The target was a DnaD domain-containing protein.

Target sequence: MPRVYLTLEQELFRRIEEDANKNNITMNLLMQNIFERVYLGGLNYSDIVEKIGSDTVGFDYTAALNELIKETNERDDGEFTLVMLDSFSKQCISTVEKGYLQPSTLRAKLGKLYNSVVEKDKNKANKDKVLPGVERARNDNGDLKFISRTAVYVKNSIKQK

Starting minibinder sequence: SVLTDEEFDALFLLMSDILLPDIPDEDYDRIKKESREKAKNAKSILEVMMIIFNGFQEYKENQ

In silico complex, binder last:
Amino acid sequence: MPRVYLTLEQELFRRIEEDANKNNITMNLLMQNIFERVYLGGLNYSDIVEKIGSDTVGFDYTAALNELIKETNERDDGEFTLVMLDSFSKQCISTVEKGYLQPSTLRAKLGKLYNSVVEKDKNKANKDKVLPGVERARNDNGDLKFISRTAVYVKNSIKQK
Amino acid sequence: SVLTDEEFDALFLLMSDILLPDIPDEDYDRIKKESREKAKNAKSILEVMMIIFNGFQEYKENQ
């Protein structure tokens, strides 16, 4: 069984290895330098979300995310999952036809980007929220709610300020 | 702890995108919760990364 600590996607592994070699240091030392930079205030959630959305080859995640946001803001109140959004399914089909990503990878990445909008809104005044009234749905015990392993969101335009 | 909750979430998102980009939402949130709990006692960012990595590895081995 392979150890996957450093078994990253081929392009990322290659970039780290090249940078380590250019600096005549081990990958471990290079990673320590990266961690030090991050620890000194470089690890910012919004910046990583933006980078993940902008670095995806062949697919405009920003445009796709904006369509999900628009559709959500047009929905009636209630619980939903992303697969219930027409634009989510449409984007998965289009990406598969172009051969850019596996559908499960697209769904997971787009889902993480969408969830990041919901999480960022928690720190915003209601007038500044991108998805007003939307939060993660929870079970009666307070744990996050899932249906078929998919995050459940709830839209409540009146009760959520 | 060596990271704020927001910093931990950022690192977790980054590592998930690299290591298991197609992980279902429920498994993602479960591993994040478990890793955050274990990371409370971590003394370095490297230890936090190892905790996160091991969480994803255990998931992959059990699939």

All structures and outcomes described here came from computation, and no affinity was measured.

## Binder position 49

The first variant placed threonine in place of Met49, a third-helix residue that lay against target Phe35. Predicted binding was reduced relative to the parent, the best design up to that point. Threonine made no steady target contact, probably because its short, branched side chain lacked methionine's reach.

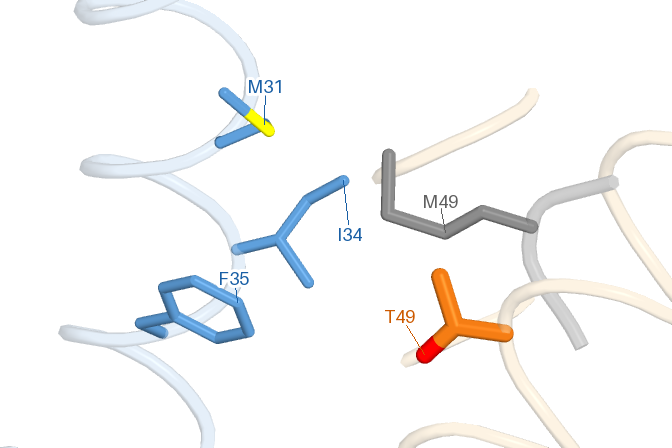
Threonine (orange) in place of binder Met49 (gray), with target Met31, Ile34 and Phe35 (blue). Here and below, any dashes link polar atoms that lie close in one sampled model; the text goes by what most predictions agree on, which may be fewer bonds.

## Binder positions 14 and 27

Phenylalanine was introduced in place of Leu14, which touched target Ile48, and serine in place of Asp27, which formed a salt bridge with target Arg149. The pair was predicted to be damaging. Phenylalanine retained Ile48 and reached target Arg37, while serine hydrogen-bonded to Arg149. Losing the charge pairing may have outweighed the added packing.

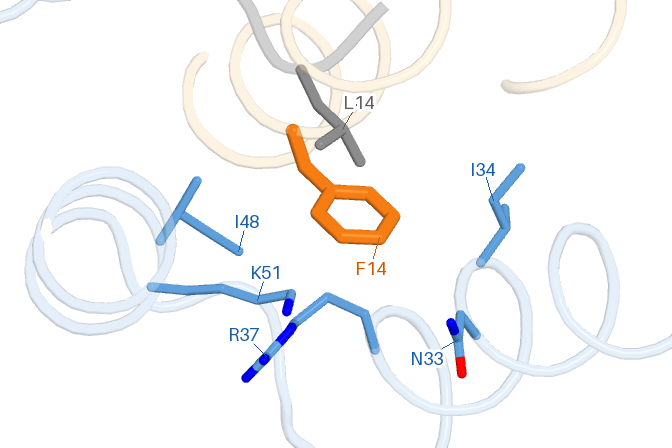
Phenylalanine in place of Leu14, with target Arg37 and Ile48.

## Binder positions 45 and 61

The third helix received lysine in place of both Ile45, which grazed target Tyr39, and Glu61, which had no steady target contact. Predicted binding improved, and this variant became the parent. The pose shifted and Lys45 lay against Tyr39, while Lys61 remained unengaged. Lysine's long chain plausibly suited the aromatic ring, although neither replacement was tested alone.

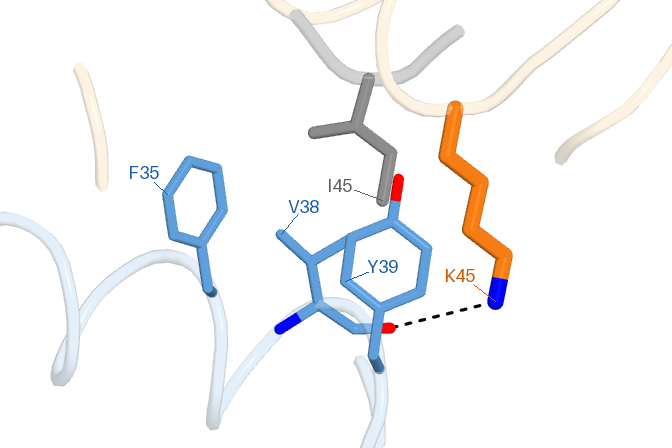
Lysine in place of Ile45, with target Phe35, Val38 and Tyr39.

## Binder position 24

Phenylalanine was tried in place of Pro24, a loop residue resting on target Arg149. This replacement was predicted to be advantageous and was carried forward. The ring contacted target Arg107 as well as Arg149, and binder Asp22 gained a backbone hydrogen bond to Arg107. A larger nonpolar surface and a freer backbone may both have helped.

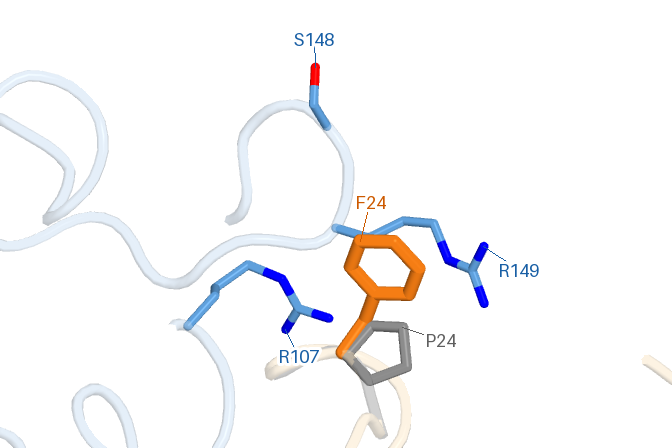
Phenylalanine in place of Pro24, with target Arg107 and Arg149.

## Binder positions 20 and 22

The loop next carried threonine in place of Leu20, which lightly touched target Lys112, and glutamine in place of Asp22, which contacted target Ser104 and Arg107. Predicted binding was reduced. Thr20 made a backbone hydrogen bond to Lys112, but binder residues 22 and 23 lost theirs to Arg107, suggesting a less favorable seating of the loop.

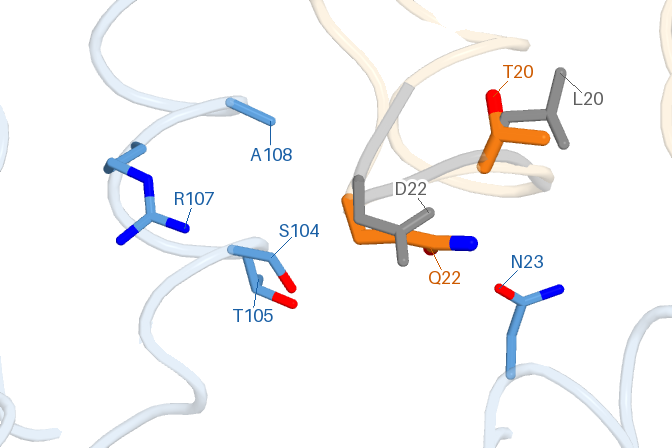
Threonine in place of Leu20 and glutamine in place of Asp22, with target Ser104, Thr105 and Arg107.

## Binder positions 11 and 59

Valine in place of Leu11, a first-helix residue touching target Val38 and Leu43, was combined with aspartate in place of Tyr59, which brushed target Arg149. The combination was predicted to be damaging. In a shifted pose, valine reached only Leu43 and aspartate had no steady partner. Thinner hydrophobic packing was a possible cause.

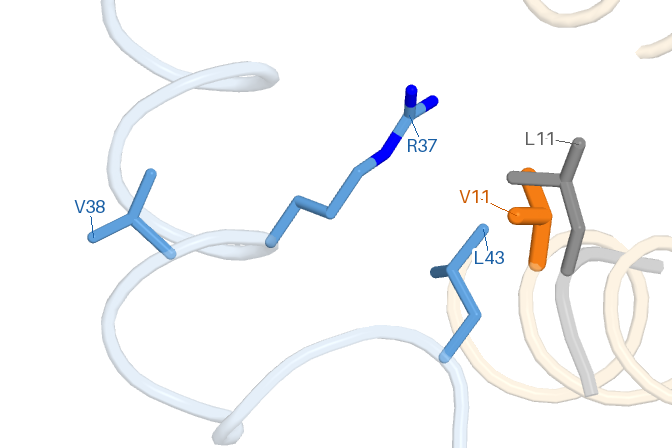
Valine in place of Leu11, with target Val38 and Leu43.

## Binder positions 11 and 24

Another variant had tyrosine in place of Leu11, between target Val38 and Leu43, and glutamine in place of Phe24, beside target Arg107 and Arg149. Predicted binding was greatly reduced. Glutamine hydrogen-bonded to Arg149 but lost Arg107. The pose moved, and binder residues 7, 10 and 11 all left Leu43. Tyrosine may have been too bulky, though removing the favorable phenylalanine probably also contributed.

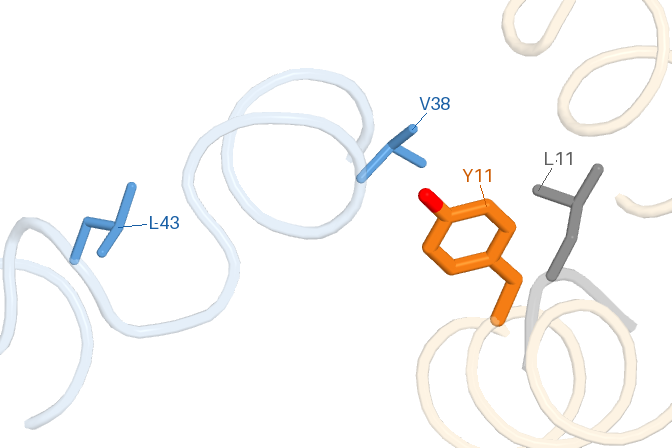
Tyrosine in place of Leu11, with target Val38 and Leu43.

## Binder position 17

Tyrosine was placed in place of Asp17, a first-helix residue that touched target Ile52 and formed a salt bridge with target Lys109. This single replacement was predicted to be severely damaging. Tyrosine touched both residues but could not pair with the lysine's charge, and binder Ser16 lost its hydrogen bond to target Lys112. The site appeared to favor a compact acid.

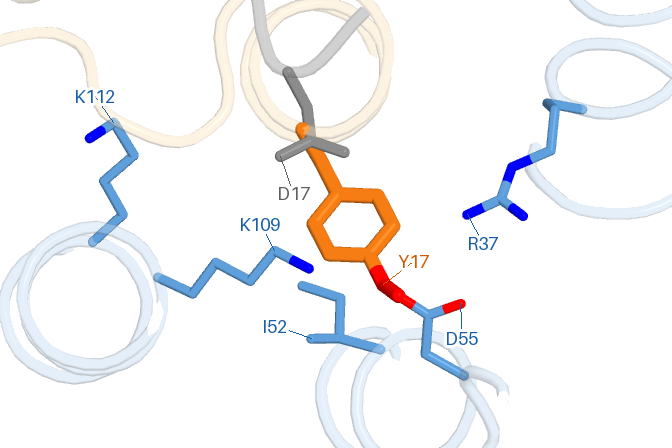
Tyrosine in place of Asp17, with target Ile52, Lys109 and Lys112.

## Binder positions 22 and 25

Asparagine in place of Asp22, which contacted target Ser104 and Arg107, accompanied tyrosine in place of Asp25, which lay along target Phe146 and residues 149 to 151. A large reduction in predicted binding followed. Tyrosine reached target Gly111, Lys112 and Asn115 but left Phe146, and the loop's backbone bonds to Arg107 disappeared. Either the added bulk or the lost charge at position 22 could have unsettled the loop.

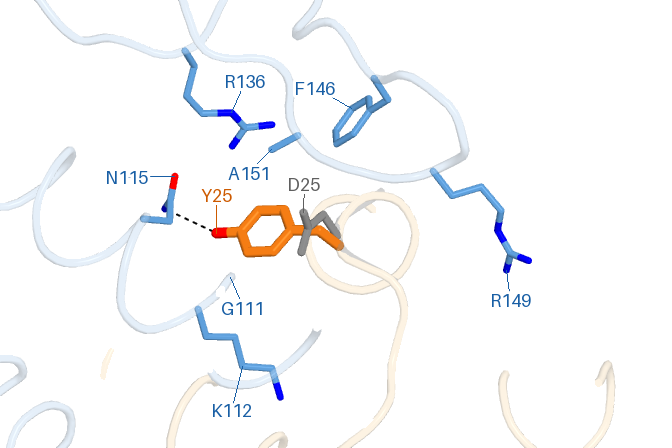
Tyrosine in place of Asp25, with target Gly111, Lys112, Asn115 and Phe146.

## Binder positions 23 and 28

Valine was introduced in place of Ile23, whose backbone bonded to target Arg107, and phenylalanine in place of Tyr28, a second-helix residue against target Lys112. Predicted binding improved, and both replacements entered the parent. Valine only grazed the target and Phe28 stayed on Lys112, but in the shifted pose binder Ser16 and Leu20 gained backbone hydrogen bonds to that lysine. Trimming the side chains may have let the loop settle around it.

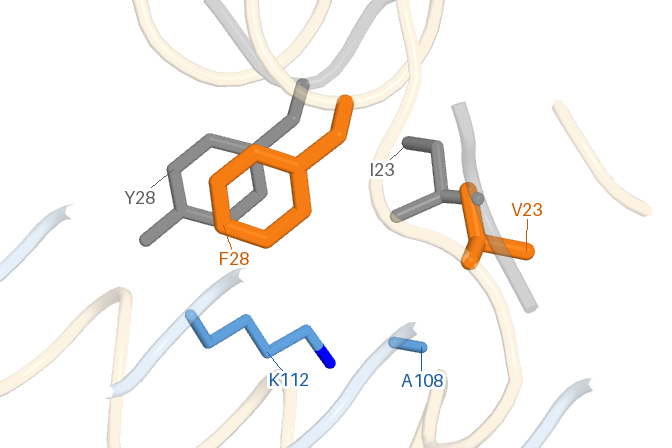
Valine in place of Ile23 and phenylalanine in place of Tyr28, with target Ala108 and Lys112.

## Binder positions 10 and 26

This variant carried serine in place of Ala10, which sat against target Leu43 and Tyr45, and asparagine in place of Glu26, which touched target Phe146 and bonded backbone to backbone with target Arg149. Together they were predicted to be damaging. Asparagine preserved the contacts at position 26, whereas serine lost those at 10, suggesting that a hydroxyl suited the hydrophobic patch poorly.

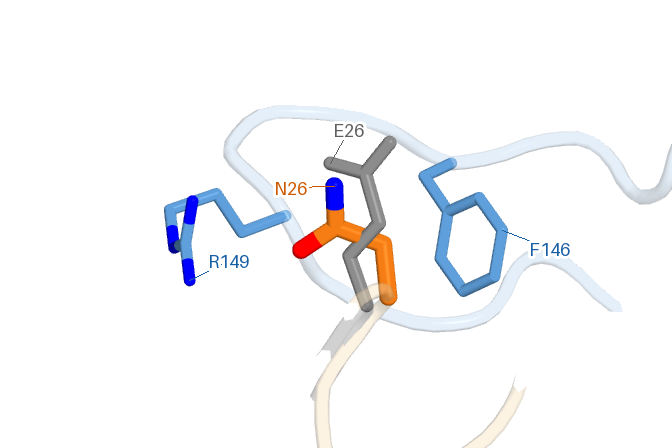
Asparagine in place of Glu26, with target Phe146 and Arg149.

## Binder positions 21 and 26

Glutamate in place of Pro21, which skimmed target Thr105, Ala108 and Lys112, was paired with arginine in place of Glu26, beside target Phe146 and Arg149. Predicted binding was essentially unchanged, and the parent was retained. Glutamate formed a salt bridge with target Lys22 but approached target Asp19, so attraction and repulsion may have cancelled. Arginine kept the backbone bond to Arg149 despite their like charges.

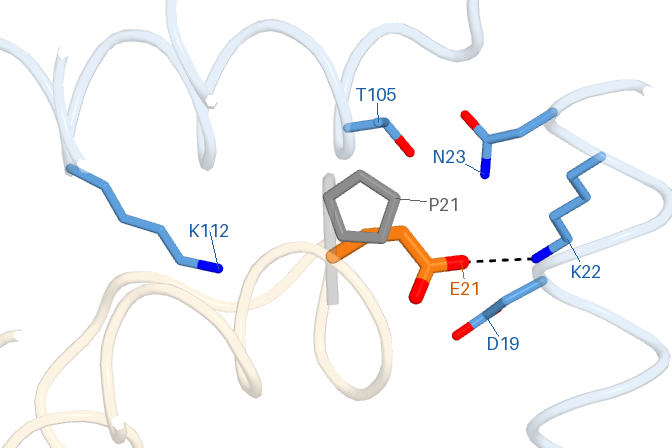
Glutamate in place of Pro21, with target Asp19, Lys22 and Thr105.

## Binder positions 22 and 26

Tyrosine was tried in place of Asp22, on target Ser104, with glycine in place of Glu26, on target Phe146 and Arg149. Predicted binding was sharply reduced. The complex could not be modelled confidently, so contacts offered no explanation.

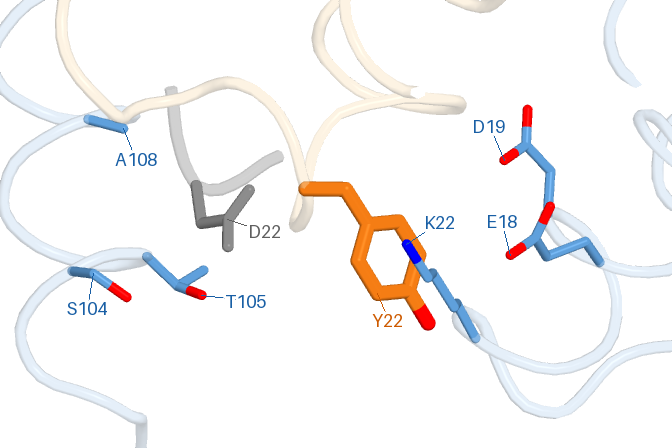
Tyrosine in place of Asp22, laid onto the parent's pose, with target Ser104, Thr105 and Ala108.

## Binder positions 26 and 29

Arginine in place of Glu26, beside target Phe146 and Arg149, was now combined with glutamate in place of Asp29, which formed a salt bridge with target Arg136 and touched target Leu144 and Phe146. The pair was predicted to be tolerated but was not adopted. All these contacts persisted, suggesting that either acid served at 29 and that charge mattered little at 26.

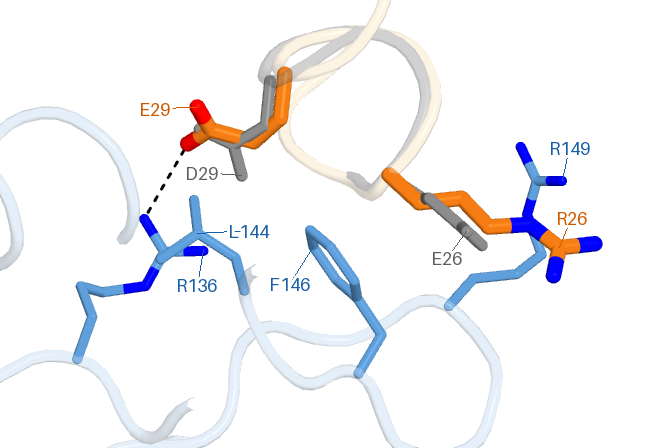
Arginine in place of Glu26 and glutamate in place of Asp29, with target Arg136, Leu144, Phe146 and Arg149.

## Binder positions 53 and 58

Histidine in place of Phe53 and tryptophan in place of Glu58 altered third-helix sites with no steady target contact. The variant showed reduced predicted binding. Histidine hydrogen-bonded to target Arg15 and Asp19, while tryptophan remained unengaged. These contacts did not explain the decline.

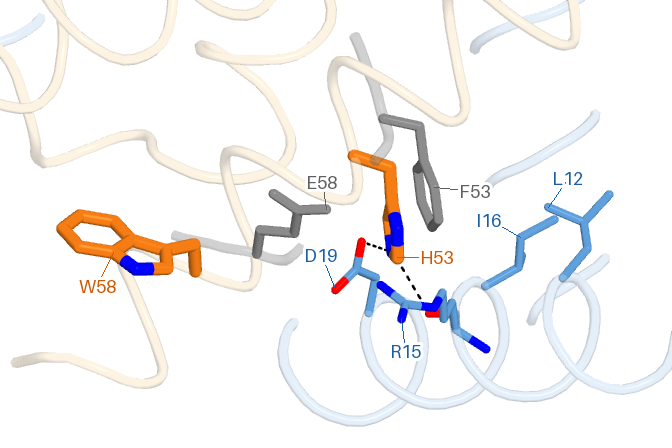
Histidine in place of Phe53 and tryptophan in place of Glu58, with target Arg15 and Asp19.

## Binder positions 20 and 25

The loop received methionine in place of Leu20, whose backbone bonded to target Lys112, and glycine in place of Asp25, by then salt-bridged to target Arg149. Both together were predicted to be tolerated, and the parent stood. Methionine preserved the backbone bond, while glycine made only glancing contacts. The salt bridge seemed dispensable, perhaps because binder Asp27 also paired with Arg149 in the parent.

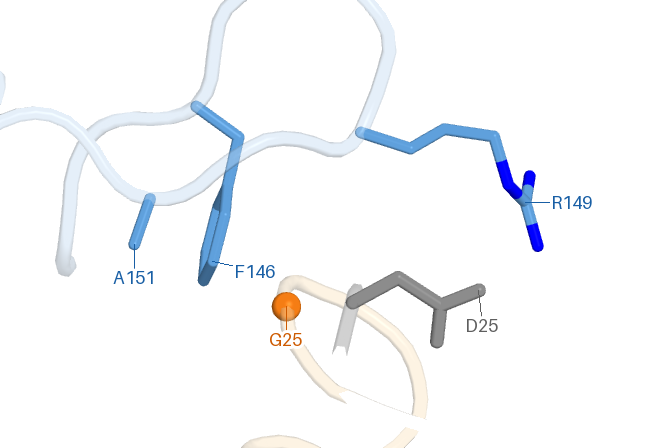
Glycine in place of Asp25, with target Phe146, Arg149 and Ala151.

## Binder positions 16 and 45

Threonine in place of Ser16, which hydrogen-bonded to target Lys112, accompanied tryptophan in place of Lys45, which rested on target Tyr39. The combination was predicted to be highly damaging. Threonine touched Lys112 without hydrogen bonding, binder Leu20 and Phe24 lost their hold on it, and tryptophan lay on target Leu43 instead of Tyr39. Disruption at either site could have been responsible.

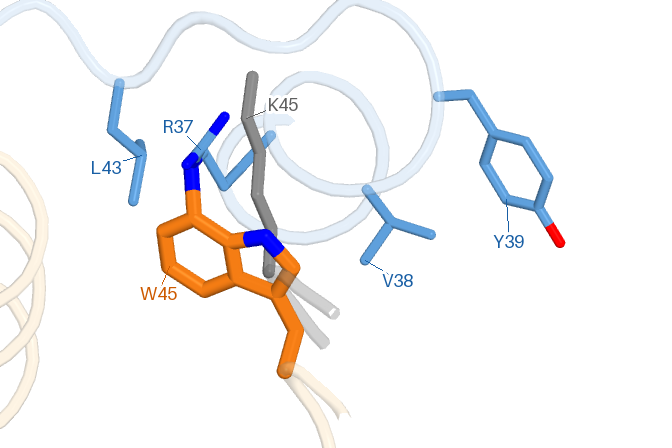
Tryptophan in place of Lys45, with target Tyr39 and Leu43.

## The resulting design

The best design combined Val23, Phe24, Phe28, Lys45 and Lys61. Its interface was modelled confidently, and predicted binding was greatly improved over the start.

Final sequence: SVLTDEEFDALFLLMSDILLPDVFDEDFDRIKKESREKAKNAKSKLEVMMIIFNGFQEYKKNQ

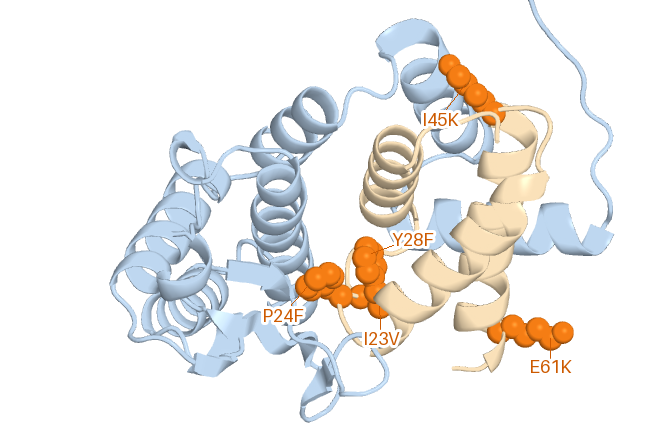
The final complex, with the target pale blue, the binder pale orange and the side chains that differ from the start as orange spheres.

## What the predictions favored

Against the target's hydrophobic surface, the predictions favored binder Ala10 and Leu11 on Leu43, Leu13 on Tyr45 and Ile52, and Leu14 on Ile48. They also favored long, flexible side chains in the third helix, with Met49 reaching target Phe35 and Lys45 lying on target Tyr39.

Near target Lys109 and Lys112, the preferred binder residues were an acidic Asp17, a small hydrogen-bonding Ser16 and an aromatic Phe24, which finally rested on target Ala108, Gly111, Lys112 and Asn115. Val23 and Phe28 were favored as a pair. Binder acids at 27 and 29 complemented target Arg149 and Arg136, while position 26 bonded through its backbone and accepted either charge.

The clearest changes to avoid were tyrosine at binder position 17 and threonine at 49, each tested alone. Paired replacements argued more tentatively against a polar residue at 10, resizing Leu11, branching at 16, bulky rings at 25 or 45, and any replacement of Asp22.